# Substitutions at the interface of a helical minibinder

Our starting design was a 67-residue minibinder with two helices, and it sat with its second helix lying along the target, a Type I restriction modification DNA specificity domain-containing protein from Campylobacterota. Every structure and binding effect here was computed rather than measured.

The target: MKLQEIAEVIKGIHLIEGGKKEKVKEYKELTMLSLEPISFLDERKFISVDVTHQVSQKQLTKAGDIIVSLYSPMIACYVEKGQEGYVVPHYMSIIRVKSYIKMDSRFIVHFINSSRGRRALAKMSENCSYSKPTSLPLVMLNEVELLAGTNNIMERL

The starting binder: SLSLDIAEYEKEIAKLQKRLAKLKKRTVELEEKGGYEEFSKNWDKLERTYKRLVSVENKLAEALAQQ

A model of the two together, with the target as the first chain:
């Protein structure tokens, strides 16, 4: 099964802080420290950022999202119910299961964090530059071997 | 006493870390043979254990700040 067939990969964004005299909106933004637990987000490590413009809803976390660091090793965390509306920085990506796919994204979180998933992503990264964080290995991941296999998707549908 | 509270929090943290490791190992086993329902139940346990760990860590930090 290919990741692109079941999920959208959305690259995080740079926030530009507003000045003190400008009309501002406040967001909480993930940091690399917030991913350290692996699988779970540590909200204690989010930062507050005041900006001059509203961030697109597509770029904010939604329940069931997977957040992946684009630095090596790639670490995946699950976005729980109640963790919506946070900004994902440019060195992370959101993996969002498509609305018509019945898939528990927690299987994908586990796969990415597993030895098999890390090897598959490393193989995809061999042809990529490491000078900048990139979501290309996630987008290029053509053969996602979920431990539950295709039977989990067939049974859920 | 505060020193006893800190020691108790540290012990609880160690126990919770060991439980997290066991649940993570079980997650791997269930993916290969356990089916979706058992994977999901084990993940719920993992999530609750992580949240308890965070709670005790916060209590330890508060206790250390009072020293």
């Amino acid at each position: 099964m290919k990741l692109q067939e079941i999920a959208e990969v959305i690259k995080g964004i740079h926030l530009i802080e507003g000045g003190k005299k400008e009309k501002v909106k406040e967001y909480k933004e993930l940091t690399m420290l917030s991913l350290e637990p692996i699988s779970f987000l540590d909200e204690r490590k989010f930062i507050s950022v005041d900006v001059t413009h509203q961030v697109s809803q597509k770029q904010l976390t939604k329940a069931g999202d997977i957040i992946v660091s684009l630095y090596s090793p790639m670490i995946a965390c699950y976005v729980e119910k109640g963790q919506e509306g946070y900004v994902v920085p440019h060195y992370m990506s959101i993996i969002r299961v498509k609305s018509y796919i019945k898939m528990d994204s927690r299987f994908i979180v586990h796969f990415i964090n597993s030895s098999r998933g890390r090897r598959a992503l490393a193989k995809m990264s061999e042809n990529c530059s490491y000078s900048k964080p990139t979501s290309l290995p996630l987008v290029m991941l053509n053969e996602v071997e979920l431990l539950a296999g295709t039977n989990n998707i067939m049974e859920r549908l | 006493s505060l020193s006893l509270d800190i020691a108790e929090y540290e012990k609880e943290i160690a126990k919770l870390q060991k439980r997290l490791a066991k649940l993570k190992k079980r997650t791997v086993e269930l993916e290969e043979k356990g089916g979706y329902e058992e994977f999901s139940k084990n993940w719920d346990k993992l999530e609750r254990t992580y949240k308890r760990l965070v709670s005790v860590e916060n209590k330890l930090a508060e206790a250390l700040a009072q020293q």

On that second helix, W43, L46, E47 and Y50 gathered around the target's F40, while D44, K51 and E57 formed salt bridges with the target's R106, E80 and R44, respectively. The first helix reached target H110 through T27 and E31. We compared each variant with its parent, the best design up to that point.

## E47Q

Let's begin with the binder's E47, which rested against target F40 and E80, close to the latter's negative charge. Engineered into the parent, E47Q was predicted to tighten binding greatly. The glutamine kept the contact with F40 and hydrogen-bonded to E80, so a repulsion had probably become an attraction at little change in size. This variant became the parent.

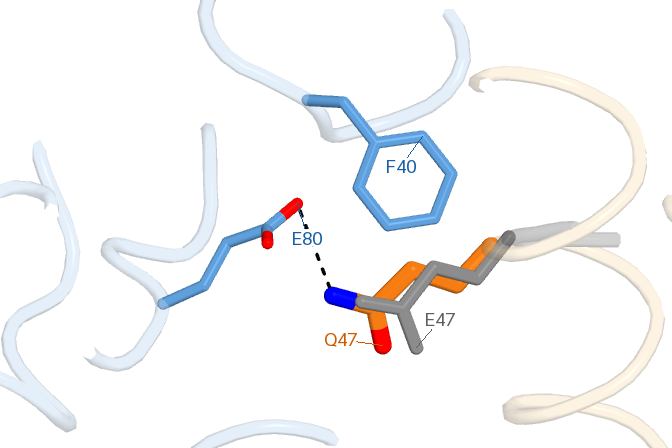
E47Q beside target F40 and E80, with the old side chain gray, the new one orange and target residues blue. Only one of the repeated predictions is pictured each time, with dashes for its possible hydrogen bonds; the description keeps to bonds found in a majority of the models.

## F39W

The binder's F39 lay against target R106, F107 and H110. Grafting F39W onto the parent loosened its modelled grip considerably. Tryptophan gained a hydrogen bond to H110 but lost F107, and the binder shifted, suggesting that the larger ring did not fit the same space.

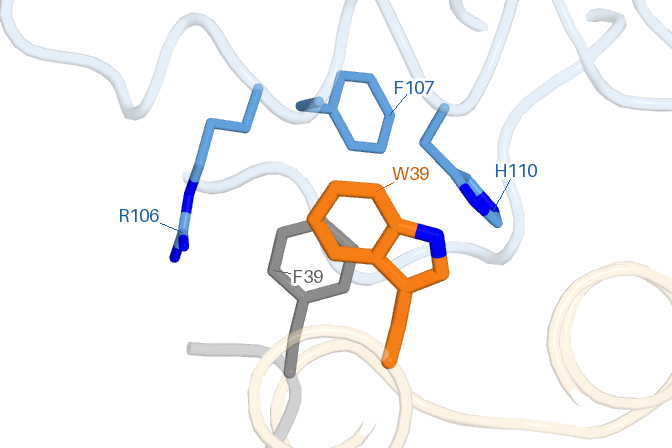
F39W with target R106, F107 and H110.

## T27S/V28E

Over on the first helix, T27 leaned on target H110, while V28 only grazed it. Upon T27S/V28E, the complex was predicted to form more readily. S27 kept little contact, but E28 lay along target H110 and S114 and hydrogen-bonded to both the backbone and side chain of S115. The binder's K24 also gained a hydrogen bond to the backbone of target N113. These bonds may explain the gain, although the two substitutions came together. Both joined E47Q in the new parent.

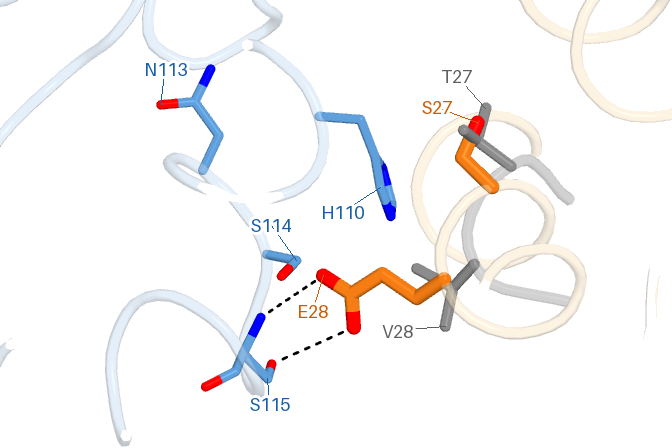
T27S/V28E with target H110, N113, S114 and S115.

## W43D

Now consider the binder's W43, which spanned target S39, F40, Y78, R106 and V109. With W43D, predicted binding suffered badly. Aspartate made a salt bridge with R106 and a hydrogen bond to target H110, but the other four contacts vanished and the binder moved. Apparently those polar bonds could not replace a broad aromatic surface.

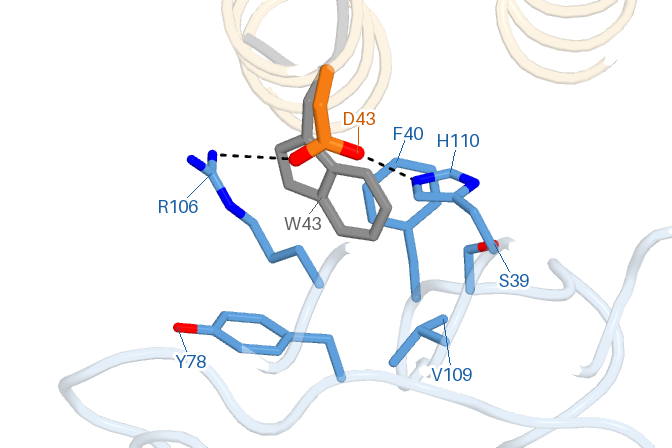
W43D with target S39, F40, Y78, R106, V109 and H110.

## F39L/Q47L

In the parent, F39 met target R106, F107 and H110, while Q47 touched target F40 and hydrogen-bonded to E80. F39L/Q47L was evaluated, and the computed verdict was strongly unfavorable. L39 lost R106, L47 kept its neighbors without the hydrogen bond, and the binder changed position. Either substitution could have contributed.

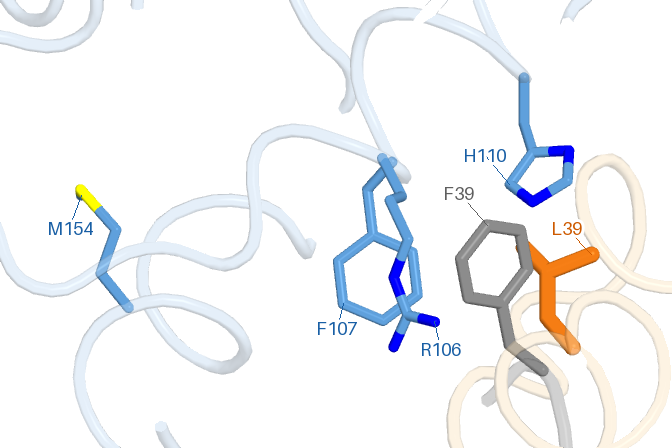
F39L, from F39L/Q47L, with target R106, F107, H110 and M154.

## E28L

The binder's E28 touched target H110 and S114 and hydrogen-bonded to S115. Built into the parent, E28L was expected to weaken binding sharply. Leucine still touched H110 and S114, but the bonds to S115 disappeared, as did the one from binder K24 to target N113. Packing alone seemed insufficient here.

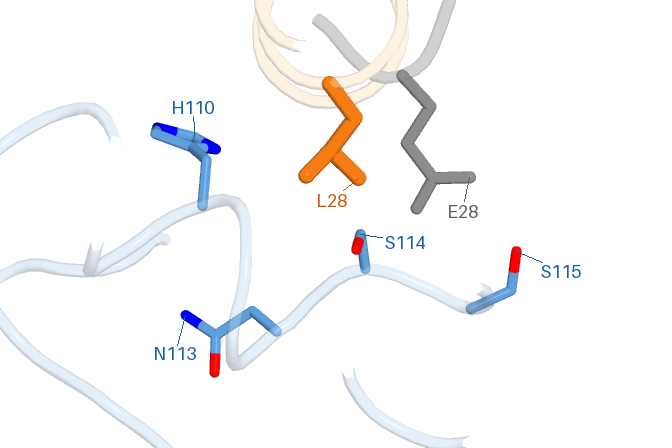
E28L with target H110, N113, S114 and S115.

## F39L

Next came F39L alone, replacing the binder's ring beside target R106, F107 and H110. Grafting it onto the parent greatly loosened the predicted grip. Leucine retained only H110, and binder Y36 lost a hydrogen bond to target D104. So this substitution was costly even without Q47L, probably because a branched side chain could not cover the same surface as a flat ring.

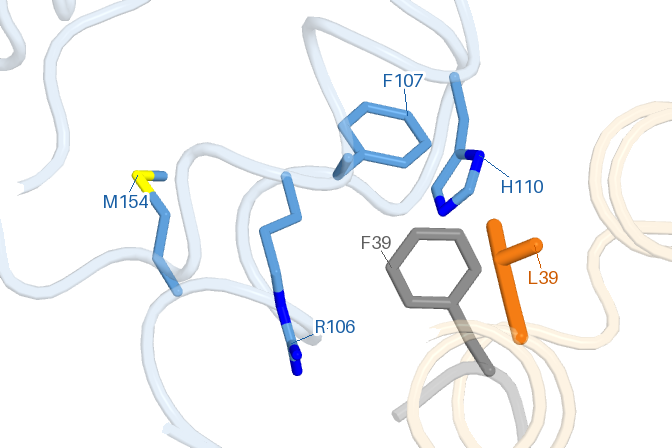
F39L with target R106, F107, H110 and M154.

## W43Q

Back to the binder's W43 and its reach across target S39, F40, Y78, R106 and V109. Upon W43Q, the modelled complex formed far less readily. Glutamine touched only R106, the binder shifted, and its E28 lost contact with target S114. A neutral replacement had fared poorly just as a charged one had, which pointed to the missing ring as the likely cause.

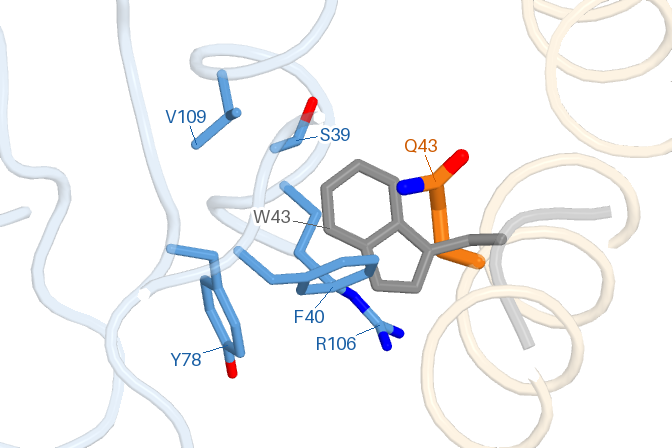
W43Q with target S39, F40, Y78, R106 and V109.

## Y50I

Farther along that helix, Y50 rested on target E36, I38 and F40. As for Y50I, predicted binding suffered severely. The binder could not be placed with confidence, so we had no new contacts to interpret. Perhaps isoleucine was too short to bridge that stretch of target loop.

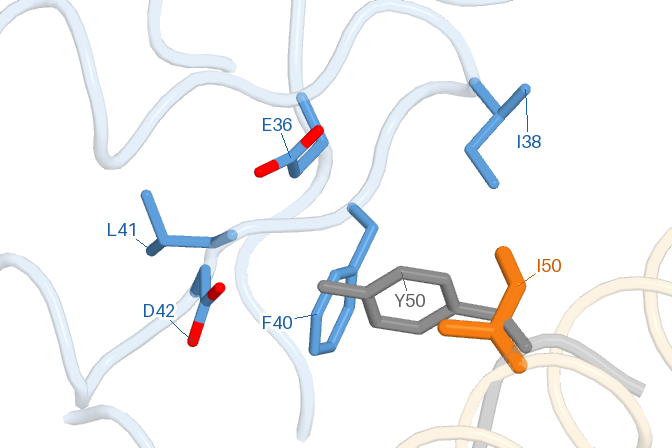
Y50I with target E36, I38, F40, L41 and D42.

## E28A

Recall that the binder's E28 ran past target H110 and S114 to bond with S115. E28A was assessed for binding, and the prediction was unfavorable. Alanine merely brushed H110, and binder K24 lost its bond to target N113. A methyl group presumably offered neither the reach nor the hydrogen-bond acceptors this site favored.

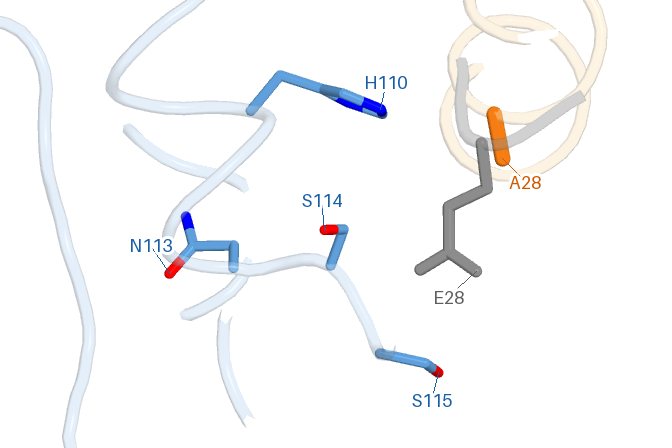
E28A with target H110, N113, S114 and S115.

## Y36R/Y50T

Here two binder tyrosines changed: Y36, hydrogen-bonded to target D104 and R106, and Y50, lying on target E36, I38 and F40. Engineered into the parent, Y36R/Y50T loosened computed binding markedly. The binder shifted, R36 touched target I153 in place of the old partners, and T50 lost E36. Both sites gave something up, so we could not divide the blame.

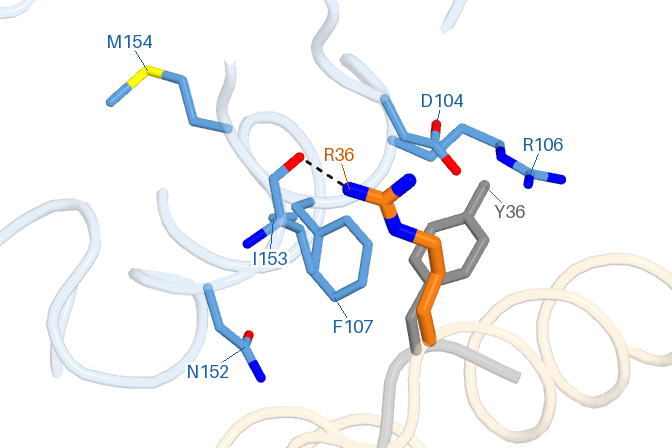
Y36R, from Y36R/Y50T, with target residues including D104, R106 and I153.

## G34L

In the loop between the binder's helices, G34 made only glancing contact with target R156. Adding G34L to the parent weakened its predicted grip. Leucine found no lasting partner, while binder K24 and E28 lost their hydrogen bonds to the target backbone. Glycine allows turns that other residues resist, so the effect may have come through the loop's shape.

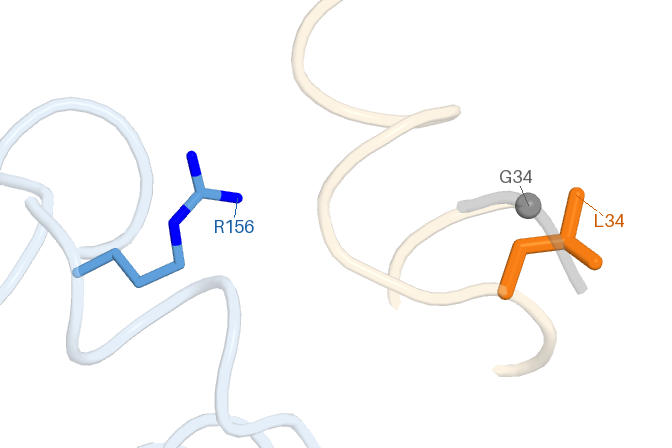
G34L with target R156.

## K24E/F39I

The binder's K24 touched target I38 and bonded to the backbone of N113, while its F39 sat against target R106, F107 and H110. Upon K24E/F39I, the complex was expected to form much less readily. No reliable placement emerged to explain why. Glutamate could not donate lysine's hydrogen bond and isoleucine lacked the ring, so either may have mattered.

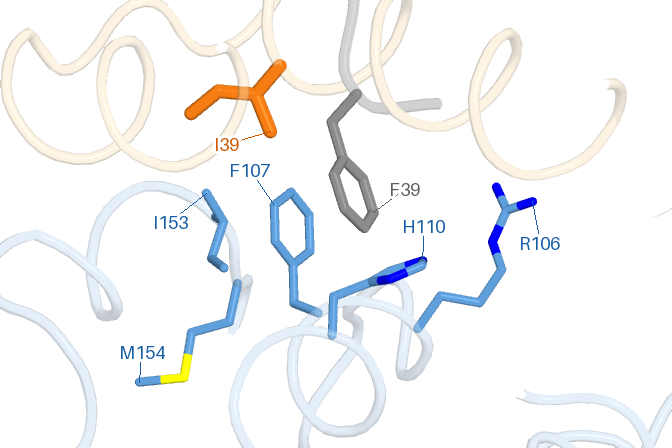
F39I, from K24E/F39I, with target residues including R106, F107 and H110.

## G35V

The binder's neighboring loop glycine, G35, had no consistent contact with the target. With G35V, modelled binding suffered. Valine made no stable contact either, but binder E31 lost a hydrogen bond to target H110. Direct contacts at the site did not explain this, though a branched residue may have strained the turn.

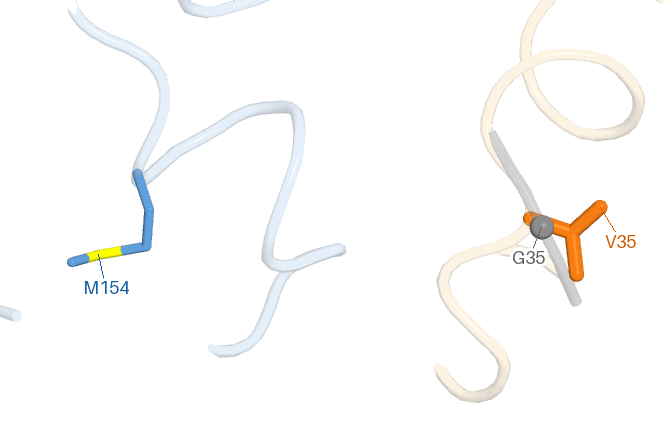
G35V with target M154.

## E28I

Once more we turn to the binder's E28, beside target H110, S114 and S115. E28I was evaluated, and its predicted effect was strongly unfavorable. Isoleucine scarcely reached H110 and made no bonds to S115, while binder K24 and E31 lost their hydrogen bonds to target N113 and H110. Like leucine, it cost more than alanine, perhaps because it added nonpolar bulk beside a polar site.

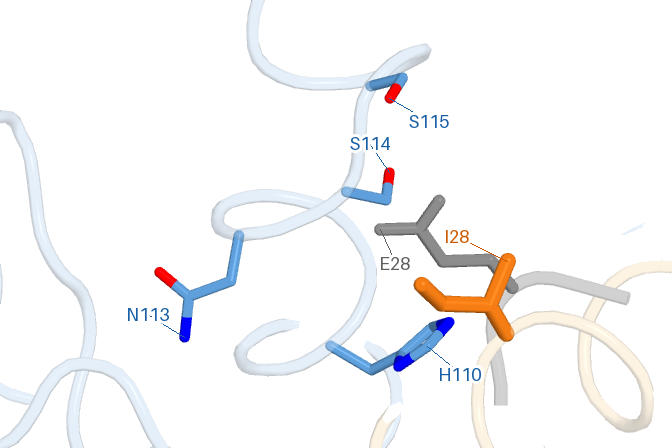
E28I with target H110, N113, S114 and S115.

## K33E

At the end of the binder's first helix, K33 just skimmed target R156. Introduced into the parent, K33E roughly preserved predicted binding. You might have expected a salt bridge, but the glutamate formed no persistent contact, probably because it lay at the fringe of the interface. The substitution was not carried forward.

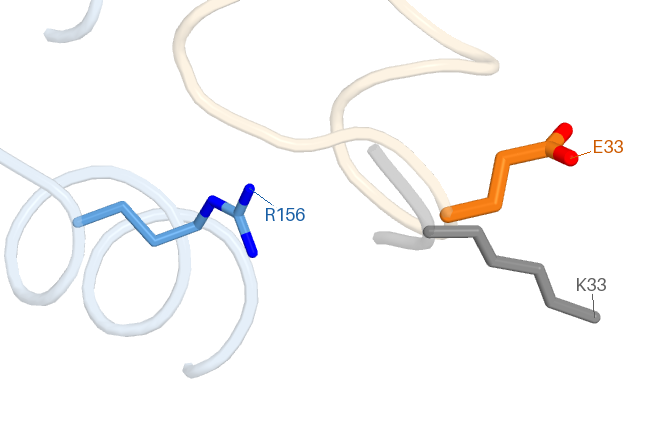
K33E with target R156.

## Y36D

The binder's Y36 rested on target D104 and hydrogen-bonded to both D104 and R106. Grafting Y36D onto the parent greatly weakened its computed grip. Aspartate touched target F107 and I153 instead, and binder K24 and E28 lost their bonds to the target backbone. It was probably too short to replace tyrosine, and D104 may have repelled it.

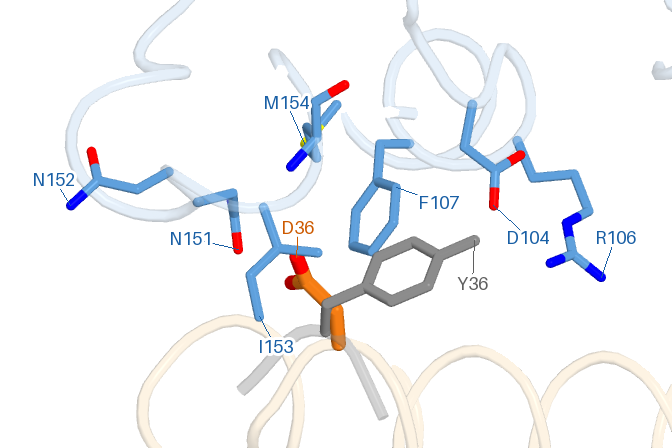
Y36D with target residues including D104, R106, F107 and I153.

## G35V/Y50K

This variant changed the binder's G35, which had no regular partner, and Y50, which covered target E36, I38 and F40. Upon G35V/Y50K, the complex was predicted to form far less readily. Its arrangement was too uncertain for us to read contacts. G35V had already been harmful alone, and losing the tyrosine ring plausibly added to the cost.

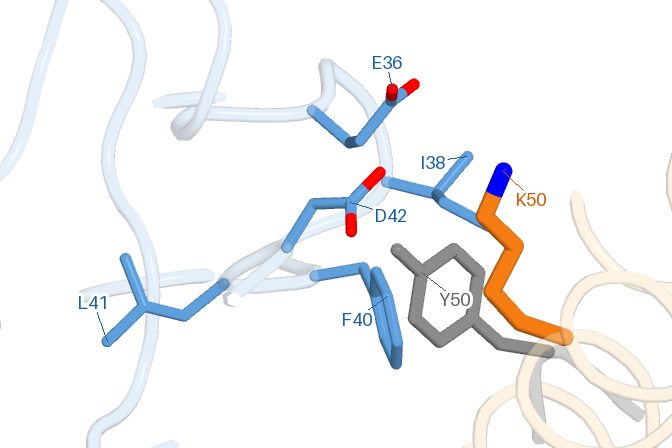
Y50K, from G35V/Y50K, with target E36, I38, F40, L41 and D42.

## T27S/V28E/E47Q and what this target favored

The best design overall carried T27S/V28E/E47Q. It was predicted to bind far better than the starting design, with a confidently modelled interface.

Its sequence: SLSLDIAEYEKEIAKLQKRLAKLKKRSEELEEKGGYEEFSKNWDKLQRTYKRLVSVENKLAEALAQQ

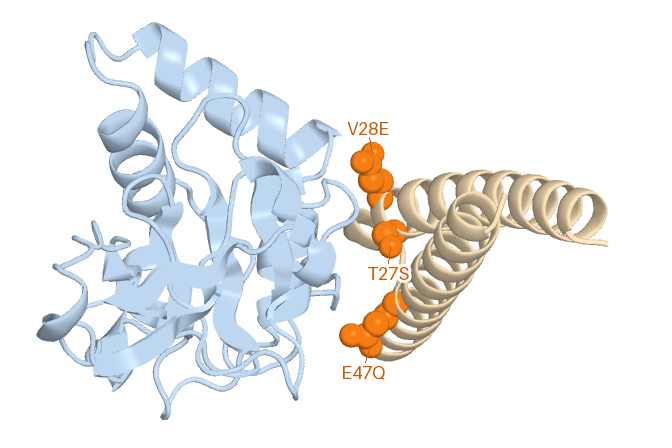
The whole final complex, with the target pale blue, the binder pale orange and the T27S/V28E/E47Q side chains as orange spheres.

So what should you take away? The predictions favored an aromatic core on the binder's second helix: phenylalanine at 39 against target R106, F107 and H110, tryptophan at 43 reaching from target F40 to V109, and tyrosine at 50 over target E36, I38 and F40. They also favored tyrosine at 36, bonded to target D104 and R106.

Around that core, they favored well-matched polar groups, namely glutamine at 47 facing target E80 and glutamate at 28 reaching target S115. The salt bridges from binder E31, D44, K51 and E57 to target R116, R106, E80 and R44 completed the modelled interface, although those positions were never varied.

The predictions argued against smaller, nonaromatic residues in the core, a larger ring at 39, a negative charge at 47, nonpolar residues at 28, and bulky replacements for the binder's loop glycines at 34 and 35.